Researcher: The target is a WYL domain-containing protein from a Verrucomicrobiota bacterium: MKPNSPSFTFAPESHKRNVPMDHLRVELSASCFYLFSYHHMDVAKFESGDGKDTITISFLNRRVRISGTDLRDWAMALQTRTIESIKPVPTRYSALGSEGGAVEAIEIEDTSTQG

The starting nanobody, numbered sequentially along its chain, is: QVQLVESGGGPVEAGGSLRLSCAASGRNFPPIIMAWFRQAPGKEREFLSVLLIFSGRASIADSVKGRFTMSRDPAKITVYLQMNGLKPEDTAVYYCAASTRLSGPYYLRGMNYGDWGQGTQVTVSS

Co-folded model of the target and the binder:
């Protein structure tokens, strides 16, 4: 009989991850994601209006456009390189009320084309 | 690394109130999101509330909505859980959790938290 241990086990590897992230993982689907180096982030633009927020991030030859509600805290986290991953809410999964910070869509544009 | 210290727990009579505090400290990269959980003996950990530090926006679990309120001190990284109308079934260890980073589509309820306090015991007598 195993003793009834009240121990509440935390994932031990998380204590090593307080250093700013080197890469932003942008997940487009369960089978597709990008890893963008924060060192290649040129500019990030936050826009807010009518309950819709947009973050546009330029990485070398890619532009990432993130749309949703209440994204200001996401935008501030870029400043400190504290976003590990971001992905849109699945269309078949309803949000649990207005929780704030919901990412509704992500578009990635290849900007390496000749002007 | 974020260190979390909960306080304010203790014995209380049914119908009473308690205010829990969780102070966050660290040298770099303060938490951007903090949450309260509780765990009663023999039960799974239960989400109670979450707060975004920069905006002050909070979300409260339906099971305690109307009785519990989460707030923050805008001058420092401290969050509070005001618990009113306490019942014996609220008896549990209450944990503060924090993250210095965001992941996934729902950072309010679906977050994995990397930093946890040691917990504070709340005991509600009949």
């Amino acid at each position: 009989m195993k003793p009834n241990s009240p121990s509440f086990t935390f994932a031990p590897e998380s204590h090593k991850r307080n250093v700013p992230m080197d890469h932003l993982r942008v997940e487009l689907s369960a089978s597709c994601f990008y890893l963008f180096s924060y060192h290649h982030m040129d500019v990030a633009k936050f826009e807010s209006g009518d309950g819709k927020d947009t973050i546009t991030i330029s990485f070398l030859n890619r532009r990432v456009r993130i749309s949703g509600t209440d994204l200001r805290d996401w935008a501030m986290a870029l400043q400190t390189r504290t976003i590990e991953s971001i992905k849109p809410v699945p269309t078949r999964y309803s949000a649990l009320g207005s929780e704030g910070g919901a990412v509704e869509a992500i578009e990635i544009e290849d900007t390496s084309t000749q002007g | 690394q974020v260190q979390l210290v909960e306080s304010g727990g203790g014995p209380v009579e049914a119908g009473g109130s308690l205010r829990l505090s969780c102070a966050a400290s660290g040298r770099n990269f303060p938490p951007i999101i903090m949450a309260w959980f509780r765990q009663a003996p023999g039960k799974e950990r239960e989400f109670l509330s979450v707060l975004l530090i920069f905006s002050g926006r909070a979300s409260i679990a339906d099971s305690v909505k109307g009785r519990f309120t989460m707030s923050r001190d805008p001058a420092k990284i401290t969050v509070y859980l005001q618990m009113n109308g306490l019942k014996p079934e609220d008896t549990a260890v209450y944990y503060c959790a924090a993250s210095t980073r965001l992941s996934g589509p729902y950072y309010l309820r679906g977050m994995n938290y990397g930093d946890w306090g040691q917990g504070t015991q709340v005991t509600v007598s009949s």

Modeller: All structures and binding outcomes here are computed predictions, not measurements.

Researcher: Suppose we introduce D115N in the binder's CDR3. What happens to binding?

Modeller: Predicted binding decreases, so the starting sequence remains the working design. The substitution removes a negative charge while keeping a similar shape. Neither version has a reliable placement on the target, so contacts can't explain the decline.

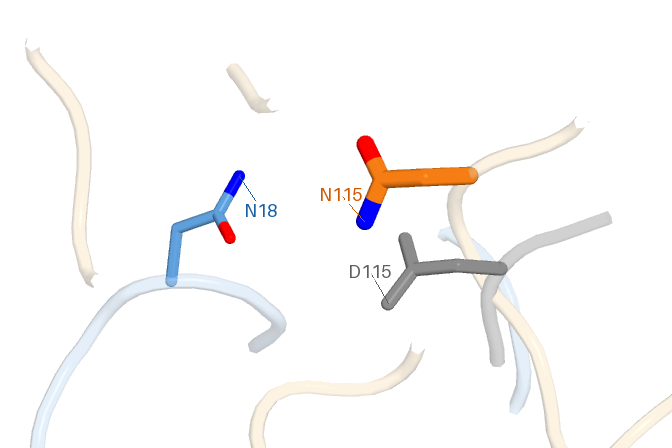
The binder's D115N is shown near target N18, with the old side chain gray, the new one orange and target residues blue. These views use one predicted model apiece and draw its polar contacts as dashes; the description keeps to bonds found in a majority of the models.

Researcher: Are L102F and Y107M together, both in CDR3, harmful or helpful?

Modeller: Harmful, the predictions say, and we keep neither. One adds an aromatic ring and the other trades a ring for a flexible chain. The binding position is still uncertain, and their effects can't be separated.

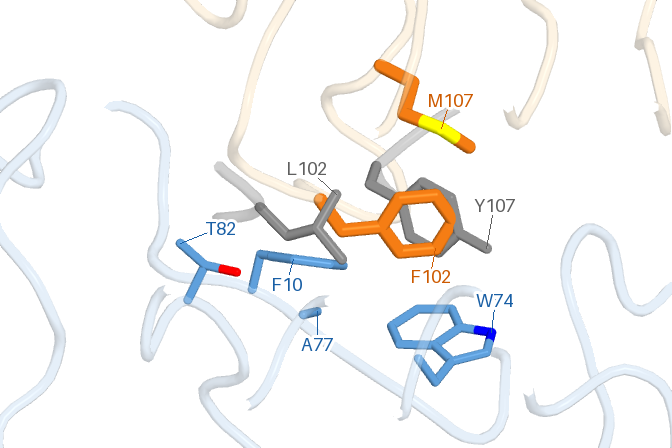
L102F and Y107M appear with target F10, W74, A77 and T82, the old binder overlaid on the new pose.

Researcher: Is binding better after L52F and I53R in CDR2, or not?

Modeller: It's predicted to be worse, so we stay with the starting sequence. This design enlarges one hydrophobic side chain and replaces its neighbour with a charged one, but again there are no trustworthy contacts to interpret.

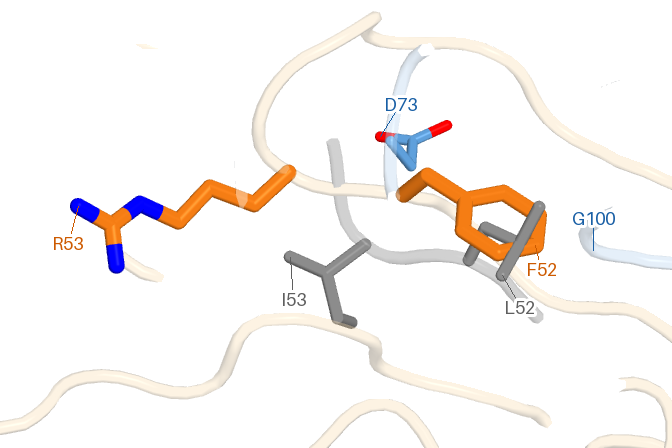
L52F and I53R are shown with target D73 and G100.

Researcher: Would L52F with P105G in CDR3 strengthen how the binder grips the target?

Modeller: Yes, the modelled grip strengthens, and this becomes the working design. The binder now has a credible pose, with F52 resting against target D73 and G105 just brushing target W74, S85, I86 and K87. Replacing rigid proline with glycine may let CDR3 lie along that stretch, while phenylalanine offers a broader packing surface than leucine. Neither is tested alone, so the credit belongs to the pair.

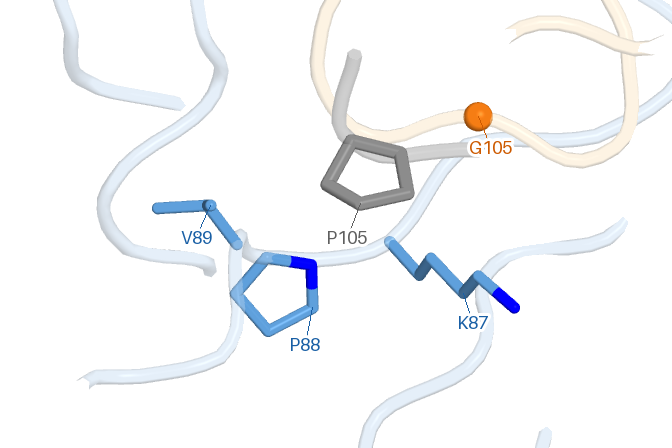
P105G is shown with target K87, P88 and V89.

Researcher: If we make F52N in CDR2 and G104Q in CDR3, do we lose affinity?

Modeller: Yes, predicted affinity falls sharply, and both are dropped. In the working design, F52 lies against target D73 and the backbone of G104 hydrogen-bonds to target S85. With the substitutions, the pose becomes uncertain. Asparagine gives up the ring, and glutamine may crowd a close backbone approach; either could be responsible.

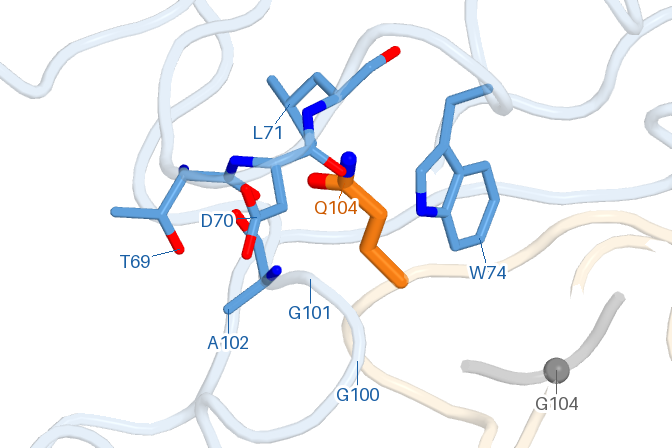
G104Q is overlaid on the earlier pose, near target D70, L71, W74 and G100.

Researcher: What happens to binding with S55D in CDR2 and N112G in CDR3?

Modeller: Computed binding decreases greatly, so the working design stands. Binder S55 hydrogen-bonds to target D73, whereas N112 has no consistent partner on the target. The variant has no dependable placement. An aspartate beside D73 would plausibly repel it, but the glycine could also loosen CDR3, so the cause stays open.

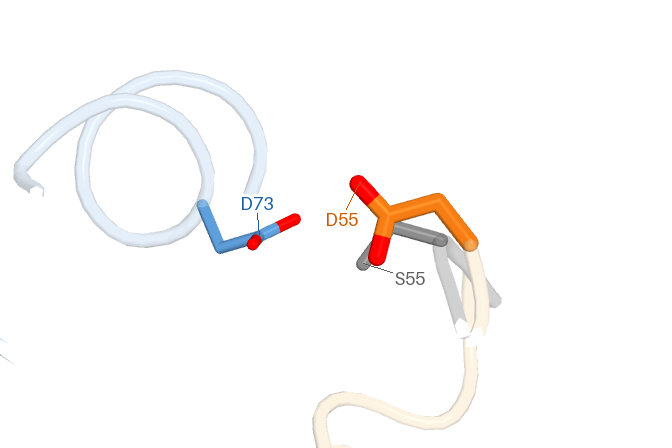
S55D is overlaid on the earlier pose beside target D73.

Researcher: Is S103G, in CDR3, harmful or helpful?

Modeller: Very harmful, according to the predictions, so serine stays. It sits against target E84, and with glycine the binder no longer settles into a clear position. Losing that contact, adding backbone flexibility, or both may unsettle this part of the loop.

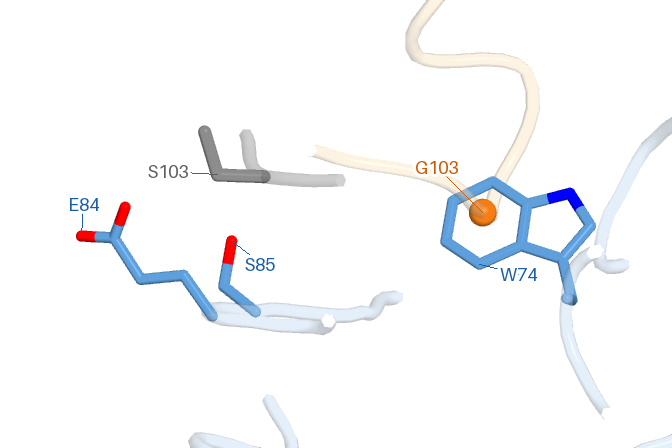
S103G is overlaid on the earlier pose with target W74, E84 and S85.

Researcher: Is binding better after Y107M and R109E in CDR3, or not?

Modeller: Better in the model, yes, and both join the working design. The pose shifts. Where Y107 lay against target V89, Y93, G97 and A102, M107 meets target W74 and G100. R109 had a salt bridge to target E99, while E109 has no persistent contact.

Elsewhere, binder F47 and S59 come against target E99, and F52 reaches target G100. The binder gives up D62's backbone hydrogen bond to E99, S103's packing with E84 and Y106's with K87. The new arrangement seems to outweigh these losses, perhaps because flexible methionine fits beside the tryptophan. Y107M also appeared in an unfavourable pair earlier, so we can't credit it alone.

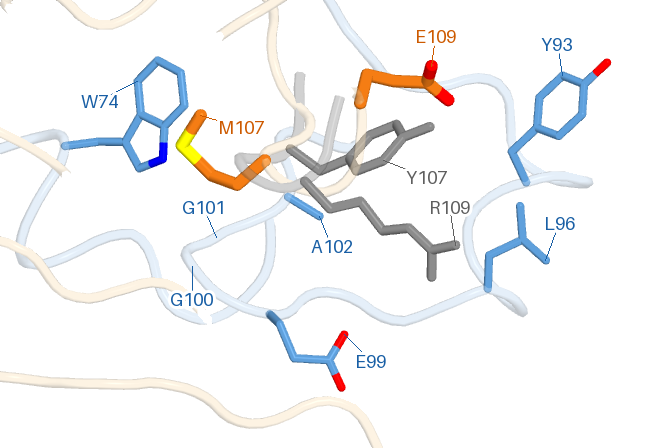
Y107M and R109E are shown with target W74, Y93, E99, G100 and A102.

Researcher: Would Y106S, also in CDR3, strengthen the grip?

Modeller: Yes, it strengthens predicted binding, and we carry it forward. The tyrosine leaned on target V89, while serine only grazes target W74, V89 and G101. The gains come elsewhere: binder P30 meets target F8, and binder G104 forms a backbone hydrogen bond with the backbone of target K87. Removing the bulky ring probably lets the loop seat more closely.

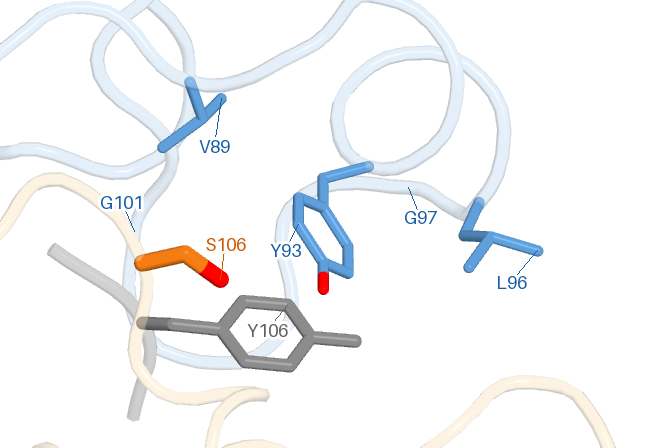
Y106S is shown with target V89, Y93, L96, G97 and G101.

Researcher: If we make E109D in CDR3, do we lose affinity?

Modeller: No, predicted affinity is roughly kept, but without a gain we retain glutamate. In the current working design E109 touches target Y93, and the shorter aspartate has no lasting contact. That suggests the contact contributes little.

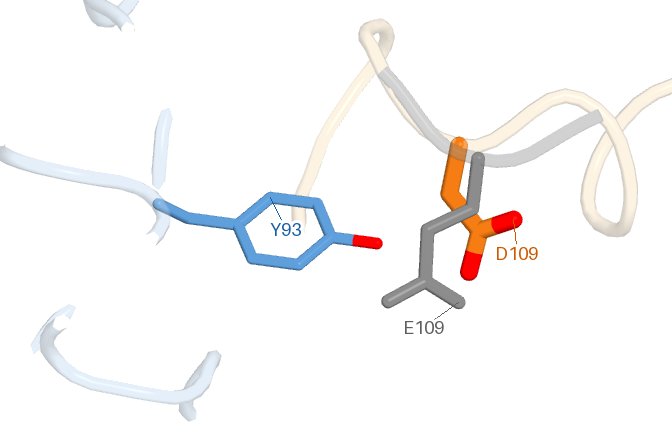
E109D is shown beside target Y93.

Researcher: Suppose we introduce L108R next door. What happens to binding?

Modeller: Modelled binding increases, and the working design takes the arginine. Leucine placed a hydrophobic side chain against acidic target E99. Arginine forms a salt bridge with it and also lies along target G97. That better chemical match apparently outweighs losing binder S59's hydrogen bond to the target G100 backbone and binder R101's salt bridge to target E84.

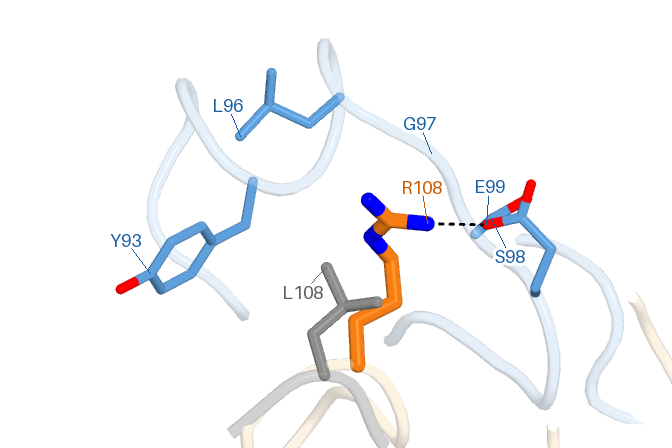
L108R is shown with target Y93, L96, G97, S98 and E99.

Researcher: Is L102H, in CDR3, harmful or helpful?

Modeller: It's predicted to be severely harmful, so leucine stays. L102 nestles among target W74, A77 and I83, while its backbone hydrogen-bonds to the backbones of target T82, E84 and S85. With histidine, no convincing pose remains. A flat, more polar ring probably fits this hydrophobic patch poorly, and may disturb the backbone pairing too.

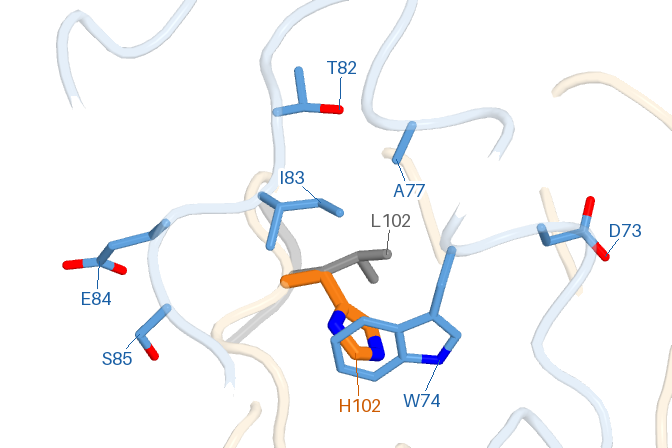
L102H is overlaid on the earlier pose with target W74, A77, T82, I83, E84 and S85.

Researcher: Is binding better after R57H in CDR2 together with L102K, or not?

Modeller: No, the prediction is far worse, and neither is kept. Binder R57 forms salt bridges with target D70 and D73 and lies against D73, while L102 occupies the hydrophobic patch. With both replaced, the placement is unreliable. Burying lysine's charge would be costly, which fits the L102H result, but histidine's shorter reach and weaker charge at 57 may contribute.

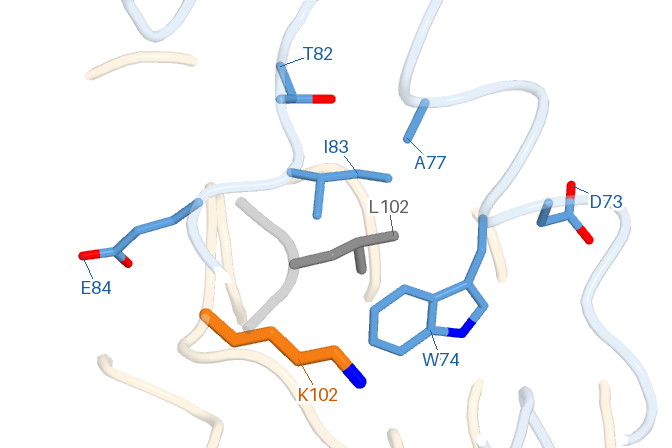
L102K is overlaid on the earlier pose with target D73, W74, A77 and I83.

Researcher: Would R101S, in CDR3, strengthen how the binder grips the target?

Modeller: No, it greatly weakens the predicted grip, so arginine stays. R101 lies against target M21 and E84, whereas serine hydrogen-bonds to target S85 in a shifted pose. Binder F29 gains contact with target P20, but binder P30, F47 and I53 lose their packing with target F8, E99 and F10, respectively. Since R101's salt bridge is already gone in the working design, its long side chain may matter mainly as a brace.

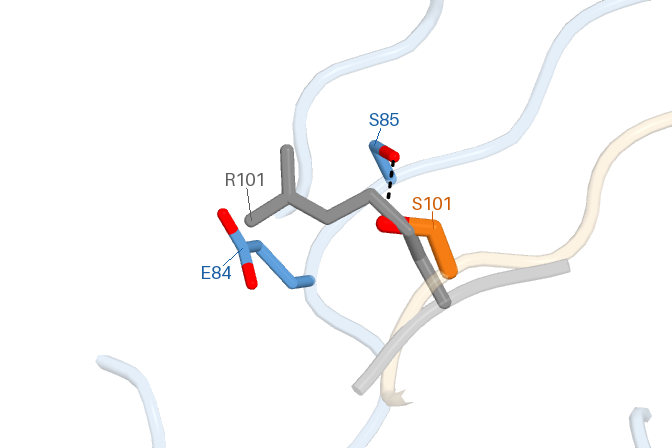
R101S appears with target E84 and S85, the old binder overlaid on the new pose.

Researcher: If we make R57N alone in CDR2, do we lose affinity?

Modeller: No, computed affinity stays about level, and the working design is unchanged. Asparagine replaces the salt bridges to target D70 and D73 with a hydrogen bond to D73, and binder P30 and I77 lose contact with target F8. A positive charge therefore seems dispensable here, at least with a compact polar replacement.

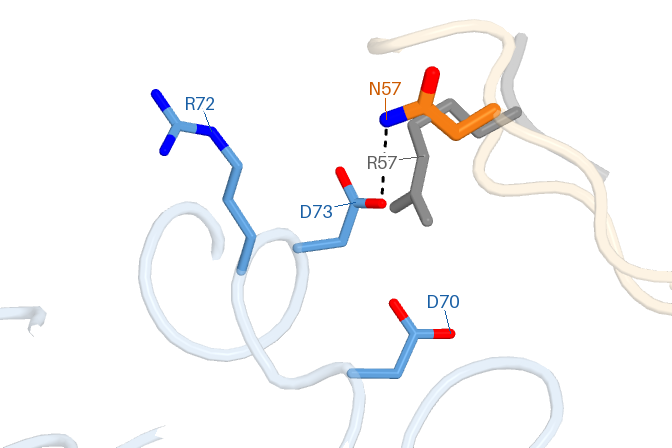
R57N is shown with target D70, R72 and D73.

Researcher: And what happens to binding with R57Y?

Modeller: Predicted binding decreases, so we keep R57. Tyrosine hydrogen-bonds to target D70 and still rests against D73, but the salt bridges go and binder I53 loses contact with target F10. Asparagine also lacks the charge and is tolerated, so the rigid ring displacing CDR2 is a likelier explanation.

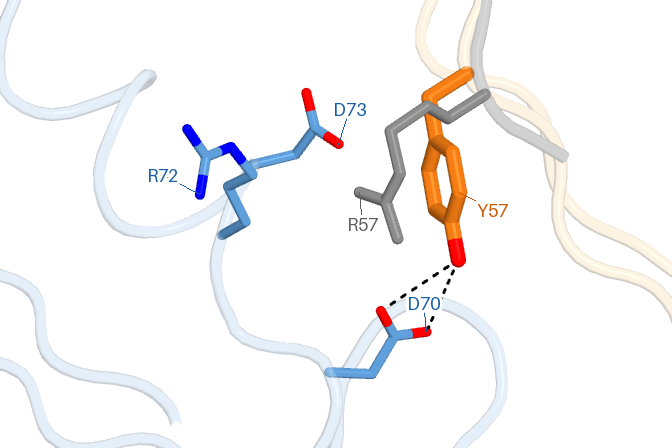
R57Y is shown with target D70, R72 and D73.

Researcher: Which design is best overall?

Modeller: The one carrying L52F, P105G, Y106S, Y107M, L108R and R109E. It has a confidently modelled interface and far better predicted binding than the start: QVQLVESGGGPVEAGGSLRLSCAASGRNFPPIIMAWFRQAPGKEREFLSVLFIFSGRASIADSVKGRFTMSRDPAKITVYLQMNGLKPEDTAVYYCAASTRLSGGSMREGMNYGDWGQGTQVTVSS

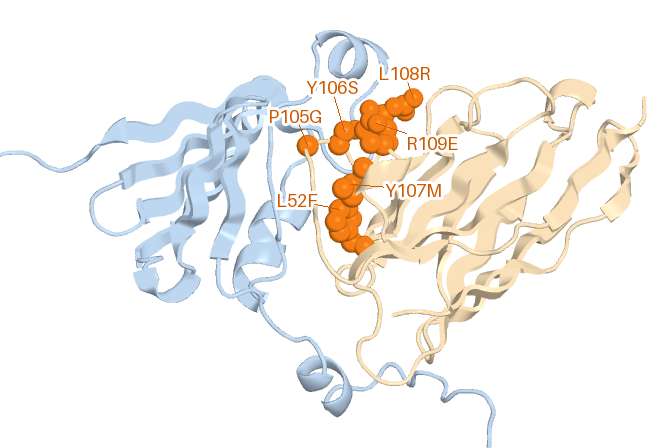
The final complex shows the target in pale blue, the binder in pale orange and the side chains that differ from the start as orange spheres.

Researcher: What does this target want from a binder?

Modeller: The predictions favor a CDR3 that pairs its backbone with the target from T82 to K87, with leucine at binder position 102 against target W74, A77 and I83. They favor a long side chain at 101 and serine at 103, followed by small residues at 104 to 106. Methionine at 107 beside target W74 fits this arrangement, though its own contribution is unresolved, and arginine at 108 complements target E99.

In CDR2, they favor F52 and the hydrogen-bonding S55 beside target D73, on evidence from paired substitutions, and either arginine or asparagine at 57. Binder P30, I53, F54, R72 and I77 cover target F8 and F10, although the individual importance of those contacts is untested.

The changes to avoid, by these predictions, are polar or charged residues at 102, shortening 101 to serine, glycine at 103, tyrosine at 57 or 106, and probably an acidic side chain at 55 facing target D73.